Substitutions in a minibinder against VspR

The target is the transcriptional regulator VspR from Colwellia.

Target sequence: METIKLNKTFIKIISMPNINHFSAVEIRTAYIAVTKDEKLVPAEVRRFIYEELLKLERRGWIEKVTSIKRKVTRYSKTESFNFLESNELDFVKSKIIQVPTNSIKKEFCFKVNQYKKQLIEGLGSVEECLRLRGIYPELYTVLKRKHDILKEQNHMLIGKIKILDDLINQHKET

Starting binder: QKKILRRIRRYIEKYQALEEKQKKLQEQGKSSPELEKEMDELMKKLMEAAAAYLAGPEAIKKYLAQ

A model of the two together, with the target as the first chain:
């Protein structure tokens, strides 16, 4: 609890001198614009920003300012916030927050490459199965069974590659 | 349908040859975006041919008619 884990991009935004008396919506919008990551899910960003603001509020670095005339909660920086800009804050890279979409993409790319290799192996097995069936007619029934199984397995691999490629290139169409 | 299987084999052989080139470049600390693009295009062609083969005679006929 002596150090606080905060997202580096979030802190850069909130530390700007002209950023004060802000709402979570305003910070979320700025975060999305700065990161330029089209794969961000707005609802997840909203939750992430709210959690980061709670961390700052719990430490007394910002405070809620509720306006009777406005129904939106706003925050103001306290004097404690200014001291943290002077190197008292440990900027620990949050693995989940700083690279949540990129980490997921990296895992999908790894899986896609594994499935591509398995597909090539499976197609080679289909070819060998057919070759053996031509040489050993007494093995026809067994090799037909194996051929059918290999075809199904290869079909499933193609499907897995397609869905992961779609997720990696996640293109939100409205 | 021996024709589609030969095409699939040819795509596999080309892809594996490019994969070997990529390995050599990576061992030298190099990369080639053109090689990666060529490998991606070959994988797409391989998957299209494989999908047609796996879907059966009508799909093979349609694929080969292109």
């Amino acid at each position: 609890m002596e150090t606080i884990k905060l997202n580096k991009t979030f802190i850069k935004i909130i530390s700007m001198p002209n950023i004060n008396h802000f709402s979570a919506v305003e910070i979320r919008t700025a975060y999305i614009a700065v990161t330029k990551d089209e794969k961000l899910v707005p609802a997840e960003v909203r939750r992430f920003i709210y959690e980061e603001l709670l961390k700052l509020e719990r430490r007394g670095w910002i405070e809620k300012v509720t306006s009777i005339k406005r129904k939106v909660t706003r925050y103001s920086k306290t004097e404690s916030f200014n001291f943290l800009e002077s190197n008292e804050l440990d900027f620990v890279k949050s693995k989940i927050i700083q690279v949540p979409t990129n980490s997921i993409k990296k895992e999908f790319c790894f899986k896609v490459n594994q499935y591509k290799k398995q597909l090539i192996e499976g197609l080679g097995s289909v070819e060998e199965c057919l070759r053996l069936r031509g040489i050993y007619p007494e093995l026809y029934t067994v090799l037909k069974r194996k051929h059918d199984i290999l075809k199904e397995q290869n079909h499933m691999l193609i499907g897995k590659i397609k869905i992961l490629d779609d997720l990696i290139n996640q293109h939100k169409e409205t | 349908q021996k024709k589609i299987l030969r095409r699939i084999r040819r795509y596999i052989e080309k892809y594996q040859a490019l994969e070997e080139k990529q390995k050599k470049l990576q061992e030298q600390g190099k990369s080639s975006p053109e090689l990666e693009k060529e490998m991606d295009e070959l994988m797409k062609k391989l998957m299209e041919a494989a999908a047609a083969y796996l879907a059966g005679p009508e799909a093979i006929k349609k694929y080969l008619a292109q």

All structures and binding effects here are computed estimates that experiments would need to confirm.

Trial 1. Q: In the binder, Tyr15 rests on target Ile120, Tyr53 meets target Val126 and Lys151 and hydrogen-bonds to His147, and Leu54 lies against target Lys151, Asn154 and His155. Do p.Tyr15Met, p.Tyr53Leu and p.Leu54Asp together make the association less stable? A: Yes, predicted stability falls, and the starting design remains the current lead. Met15 still meets Ile120, and Asp54 touches Lys151 and hydrogen-bonds to His155, but Leu53 only grazes Val126 and Leu130. The binder shifts, its Leu5 reaching target Glu127 and its Ala50 leaving target Leu123. Losing the His147 bond may matter, though no substitution can be singled out.

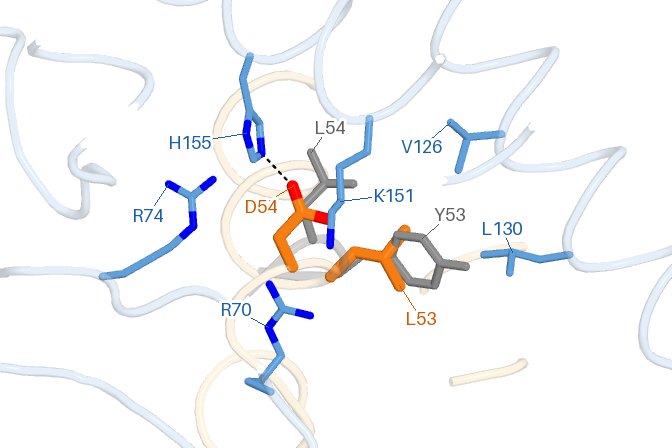
Binder p.Leu54Asp and p.Tyr53Leu near target Val126, Lys151 and His155, with old side chains gray, new ones orange and target residues blue. Each close-up shows one of several predicted models, with close polar atoms joined by dashes; the text goes by what most predictions agree on, which may be fewer bonds.

Trial 2. Q: Met47, in the binder's second helix, contacts target Ile161 and Lys162. Is binding increased, decreased or unchanged by p.Met47Gln? A: Greatly decreased, by prediction, and no reliable bound arrangement emerges. Glutamine is similar in length, but its polar amide probably suits the greasy Ile161 poorly.

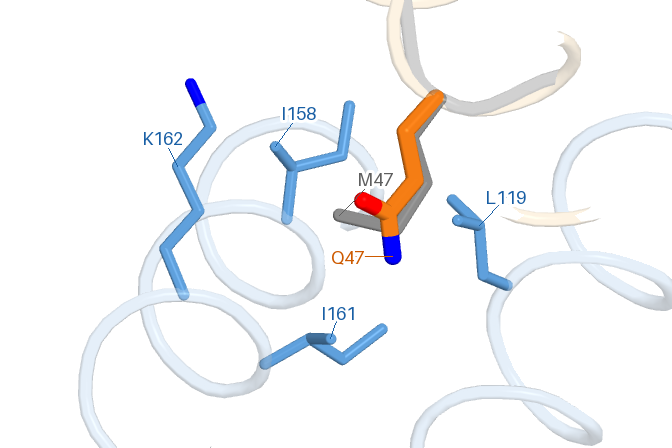
Binder p.Met47Gln beside target Ile158, Ile161 and Lys162.

Trial 3. Q: Binder Ala51, one helical turn along, just brushes target Ile158. How does p.Ala51Leu affect recognition of the target? A: Predicted recognition suffers badly, leaving the binder's position uncertain. There may be room here for only a small side chain.

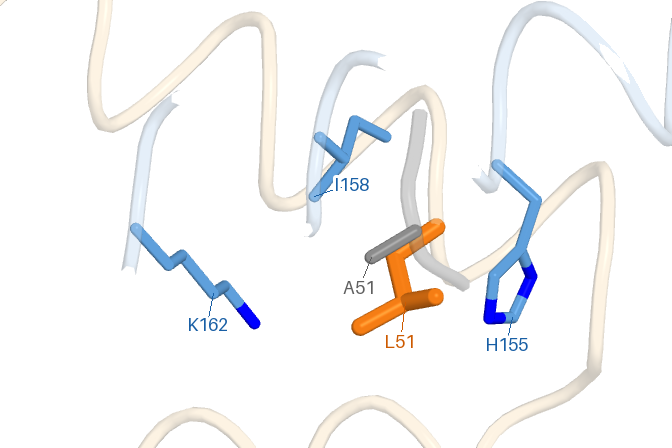
Binder p.Ala51Leu near target His155, Ile158 and Lys162.

Trial 4. Q: Ile12, in the binder's first helix, sits against target Leu123. Does p.Ile12Asn make this a weaker binder? A: Yes, a much weaker one is predicted, without a dependable docking position. Asparagine would likely give up water contacts and find no polar partner on a leucine.

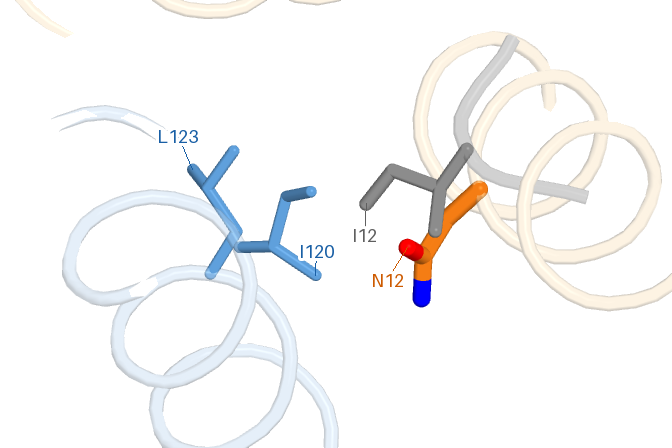
Binder p.Ile12Asn beside target Ile120 and Leu123.

Trial 5. Q: Binder Tyr53 lies against target Val126 and Lys151 and hydrogen-bonds to His147. Does p.Tyr53Lys reduce affinity? A: Yes, computed affinity drops sharply, and the complex cannot be modelled with confidence. Lysine lacks the ring and hydroxyl, and its positive charge may be unwelcome near Lys151.

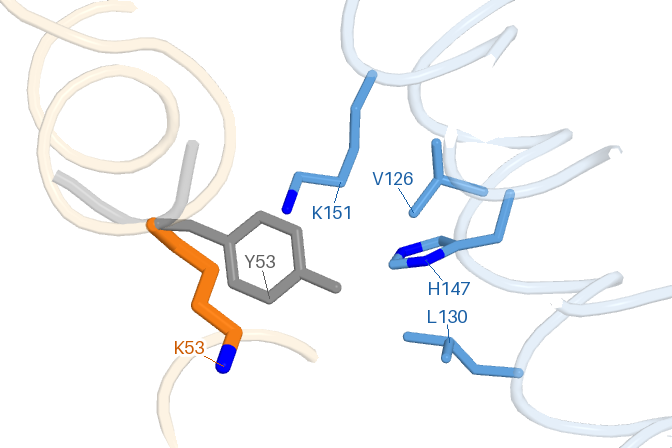
Binder p.Tyr53Lys among target Val126, Leu130, His147 and Lys151.

Trial 6. Q: Leu46, in the binder's second helix, also presses on target Leu123. What does p.Leu46Phe do to target engagement? A: Far weaker engagement is expected, with no trustworthy placement. Both side chains are hydrophobic, so shape is the likely problem: a broad, rigid ring may not fit where leucine does.

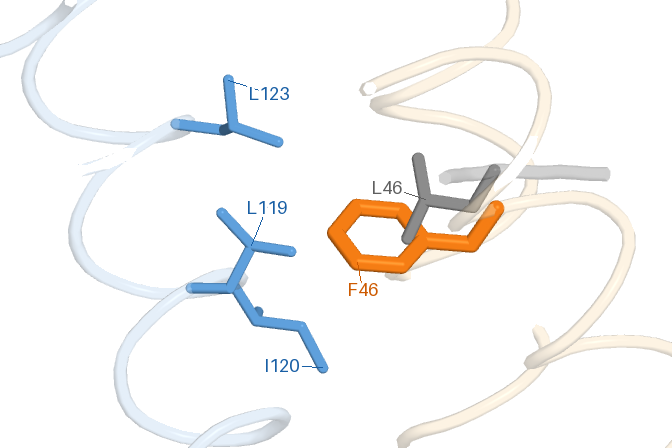
Binder p.Leu46Phe beside target Leu119, Ile120 and Leu123.

Trial 7. Q: Binder Tyr15 covers target Ile120, Glu19 grazes target Lys117, and Leu46 meets target Leu123. Do p.Tyr15Lys, p.Glu19Leu and p.Leu46Glu destabilise the association? A: Yes, predicted stability falls steeply, and no convincing complex forms. Two charges replace side chains that covered hydrophobic surface, and a possible attraction to Lys117 disappears. Any of these could contribute.

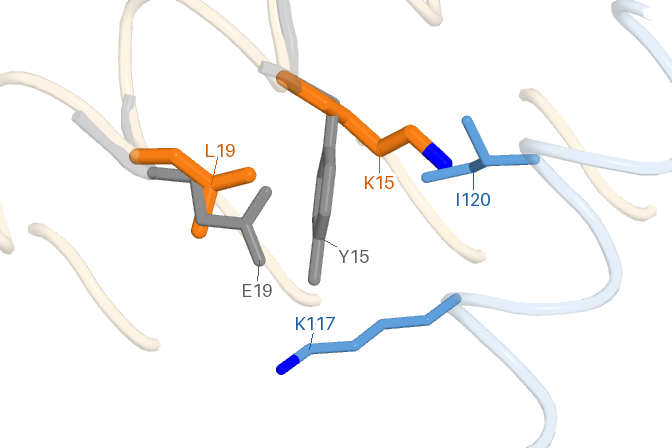
Binder p.Glu19Leu and p.Tyr15Lys near target Lys117 and Ile120.

Trial 8. Q: Binder Glu36 has no lasting target contact, Met43 meets target Lys116 and Ile120, and Tyr53 meets target Val126, His147 and Lys151. How would you classify the effect of p.Glu36Asp, p.Met43Glu and p.Tyr53Phe on binding? A: Predicted binding is heavily decreased, and the binding mode is unresolved. Phenylalanine lacks the hydroxyl for the His147 bond, while glutamate would bring charge near Ile120. Their effects cannot be separated.

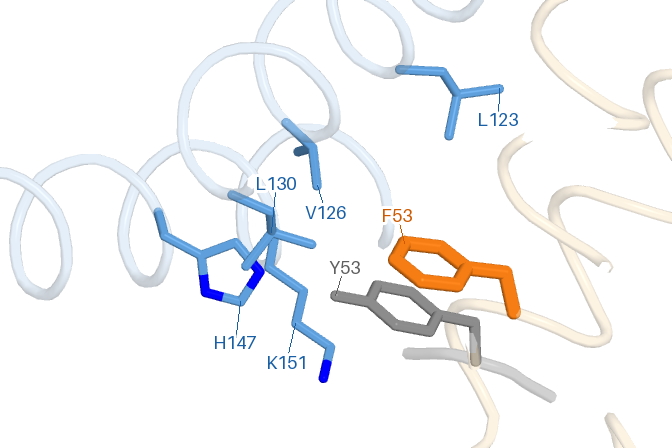
Binder p.Tyr53Phe among target Val126, His147 and Lys151.

Trial 9. Q: Binder Leu54 lies against target Lys151, Asn154 and His155. What happens to recognition with p.Leu54Tyr? A: It suffers greatly in the prediction. Tyr54 holds on to Lys151 alone, and the binder's neighbouring Tyr53 loses target Val126. The larger ring seems to fit poorly and disturb its neighbour.

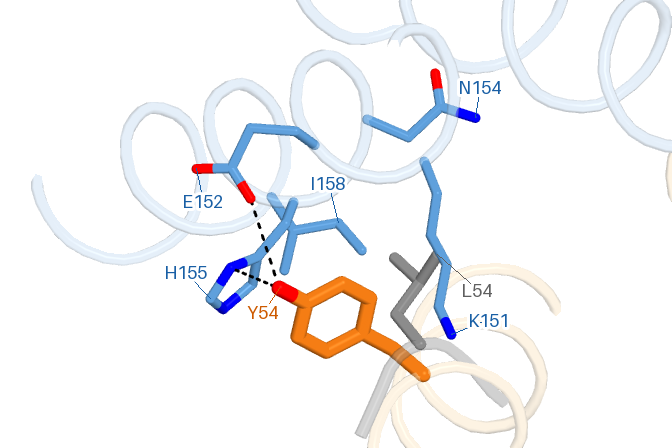
Binder p.Leu54Tyr near target Lys151, Asn154 and His155.

Trial 10. Q: Along the binder's first helix, Leu5 brushes target Leu130, Arg9 forms a salt bridge with target Glu127, and Tyr15 rests on target Ile120. Do p.Leu5Phe, p.Arg9Glu and p.Tyr15Ile give a weaker binder? A: Yes, far weaker by prediction, with no settled position on the target. Reversing the charge opposite Glu127 plausibly turns attraction into repulsion, although the other substitutions may share the blame.

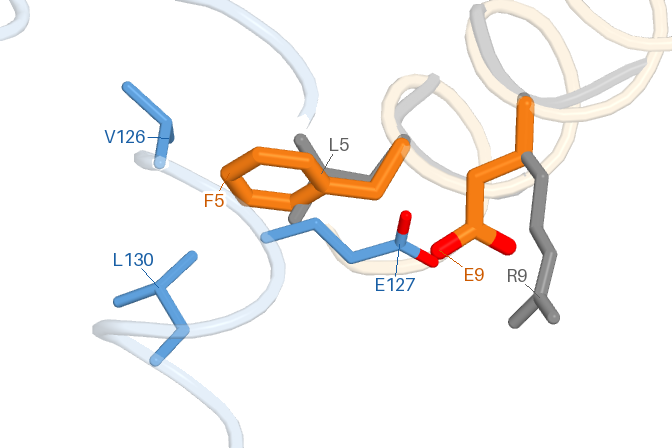
Binder p.Leu5Phe and p.Arg9Glu near target Glu127 and Leu130.

Trial 11. Q: Binder Arg9 both touches target Glu127 and pairs with its charge. Does p.Arg9Lys lower affinity? A: Yes, predicted affinity goes down. Lys9 keeps both the contact and the salt bridge, so the contacts do not explain the loss. Arginine's broader charged group may simply hold a carboxylate better.

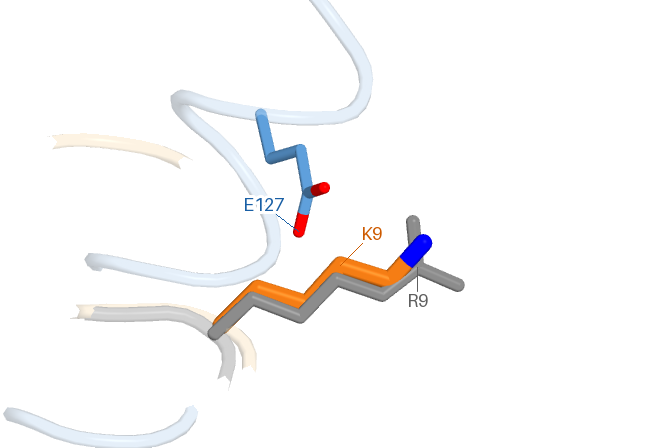
Binder p.Arg9Lys opposite target Glu127.

Trial 12. Q: In the binder's second helix, Asp40 skims target Lys116, Met43 meets target Lys116 and Ile120, and Leu46 meets target Leu123. What follows for engagement from p.Asp40Ser, p.Met43Pro and p.Leu46Ala? A: Much weaker engagement is predicted, and no credible docking is found. Proline tends to break helices and alanine may leave a gap beside Leu123, but neither is tested alone.

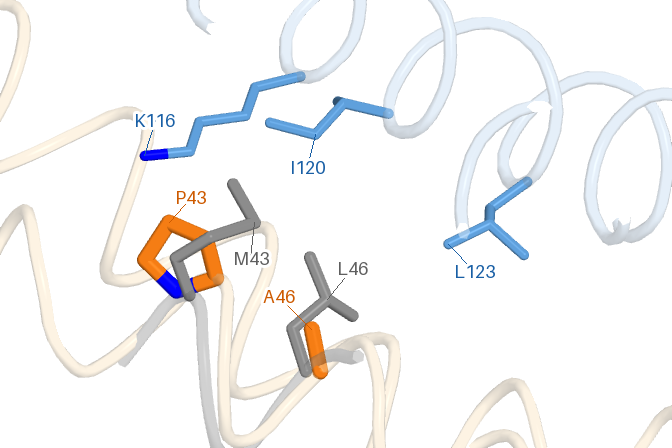
Binder p.Met43Pro and p.Leu46Ala near target Lys116, Ile120 and Leu123.

Trial 13. Q: Binder Leu42 and Glu48 make no consistent target contact, and Ala51 brushes target Ile158. Do p.Leu42Val, p.Glu48Ala and p.Ala51Ser make the association less stable? A: No, it is predicted to become more stable, and all three carry forward in what is now the current lead. Val42 and Ala48 stay clear of the target, while Ser51 lightly touches Ile158 and Lys162. Serine's tolerance fits the idea that position 51 needs something small, but these faint contacts neither explain the gain nor show which substitution earns it.

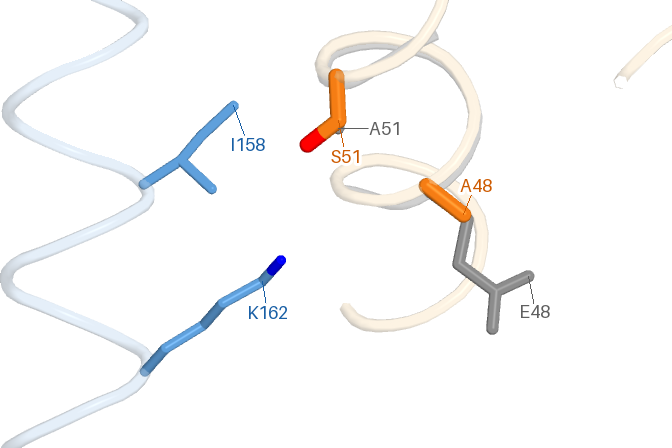
Binder p.Ala51Ser and p.Glu48Ala near target Ile158 and Lys162.

Trial 14. Q: In the current lead, binder Leu5 sits snugly against target Leu130. Does p.Leu5Gln leave binding increased, decreased or unchanged? A: Decreased, according to the prediction, so it is not kept. Gln5 only skims Leu130, suggesting that a hydrophobic contact is worth having here.

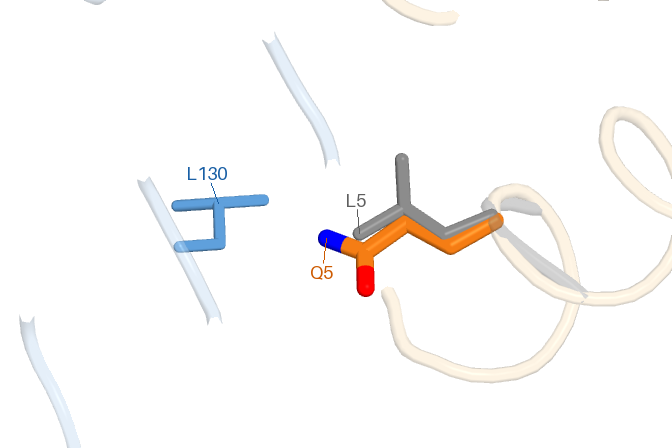
Binder p.Leu5Gln beside target Leu130.

Trial 15. Q: Binder Leu54 still lies against target Lys151, Asn154 and His155. How does p.Leu54Asn affect recognition? A: Predicted recognition improves, and this variant becomes the current lead. Asn54 touches those residues and target Ile158 only lightly. Binder Tyr53 now also rests against target His147, while binder Met47 loses target Lys162. A compact, neutral amide may suit this polar patch and let Tyr53 settle, where tyrosine at 54 disturbed it. The similarly sized aspartate was charged and came with the loss of Tyr53, so it is no clean comparison.

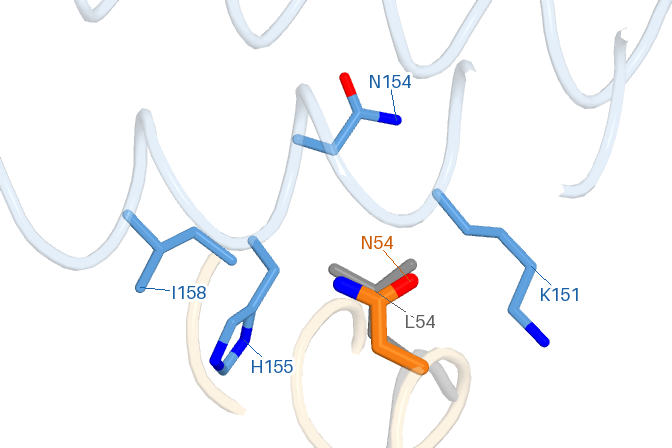
Binder p.Leu54Asn near target Lys151, Asn154, His155 and Ile158.

Trial 16. Q: Binder Ile12 meets target Leu123, Tyr15 covers target Ile120, and Asp40 skims target Lys116. Do p.Ile12Leu, p.Tyr15Lys and p.Asp40Ser weaken binding? A: Yes, the modelled binding is far weaker, and the current lead stands. Leu12 reaches both Ile120 and Leu123, and binder Met47 regains target Lys162, but Lys15 hardly meets Ile120 and Ser40 has no lasting contact. Losing the ring over Ile120 is a plausible cause, though not an isolated one.

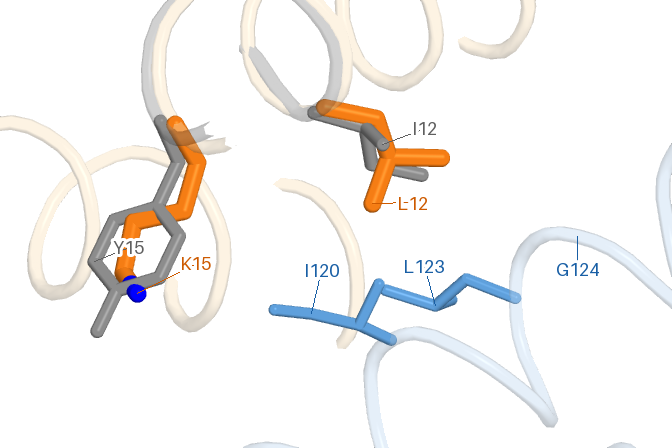
Binder p.Ile12Leu and p.Tyr15Lys near target Ile120 and Leu123.

The best design overall comes from trial 15 and carries p.Leu42Val, p.Glu48Ala, p.Ala51Ser and p.Leu54Asn. It is predicted to bind far better than the start, with a confidently modelled interface.

Final binder: QKKILRRIRRYIEKYQALEEKQKKLQEQGKSSPELEKEMDEVMKKLMAAASAYNAGPEAIKKYLAQ

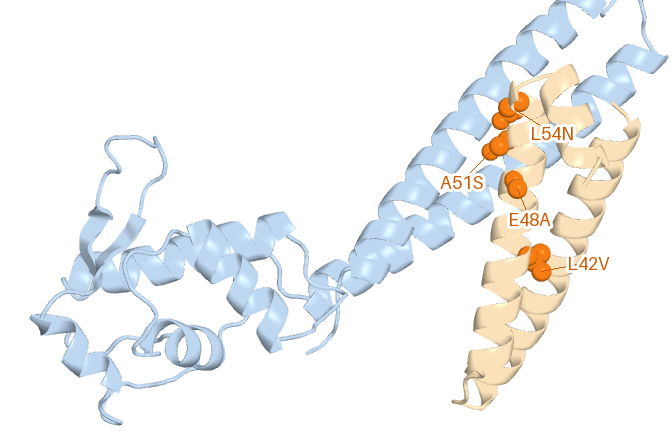
The final complex, with the target pale blue, the binder pale orange and side chains that differ from the start as orange spheres.

The predictions favor a binder that covers the hydrophobic side chains of this target's helices. Binder Ile8, Ile12, Leu46 and Ala50 gather around target Leu123. Binder Leu5 covers target Leu130, and binder Met47 meets target Ile158 and Ile161. Binder Tyr15 on target Ile120 and binder Met43 on target Lys116 extend the interface, although neither is varied alone.

Two polar interactions are also favored: arginine at binder position 9, in preference to lysine, pairing with target Glu127, and tyrosine at 53, hydrogen-bonding to target His147 while resting on Val126 and Lys151. Binder position 51 appears to need a small side chain, and 54 does best with the compact, neutral asparagine. The predictions argue against polar replacements at binder positions 5, 12 and 47, lysine at 53, and added bulk at 46, 51 and 54.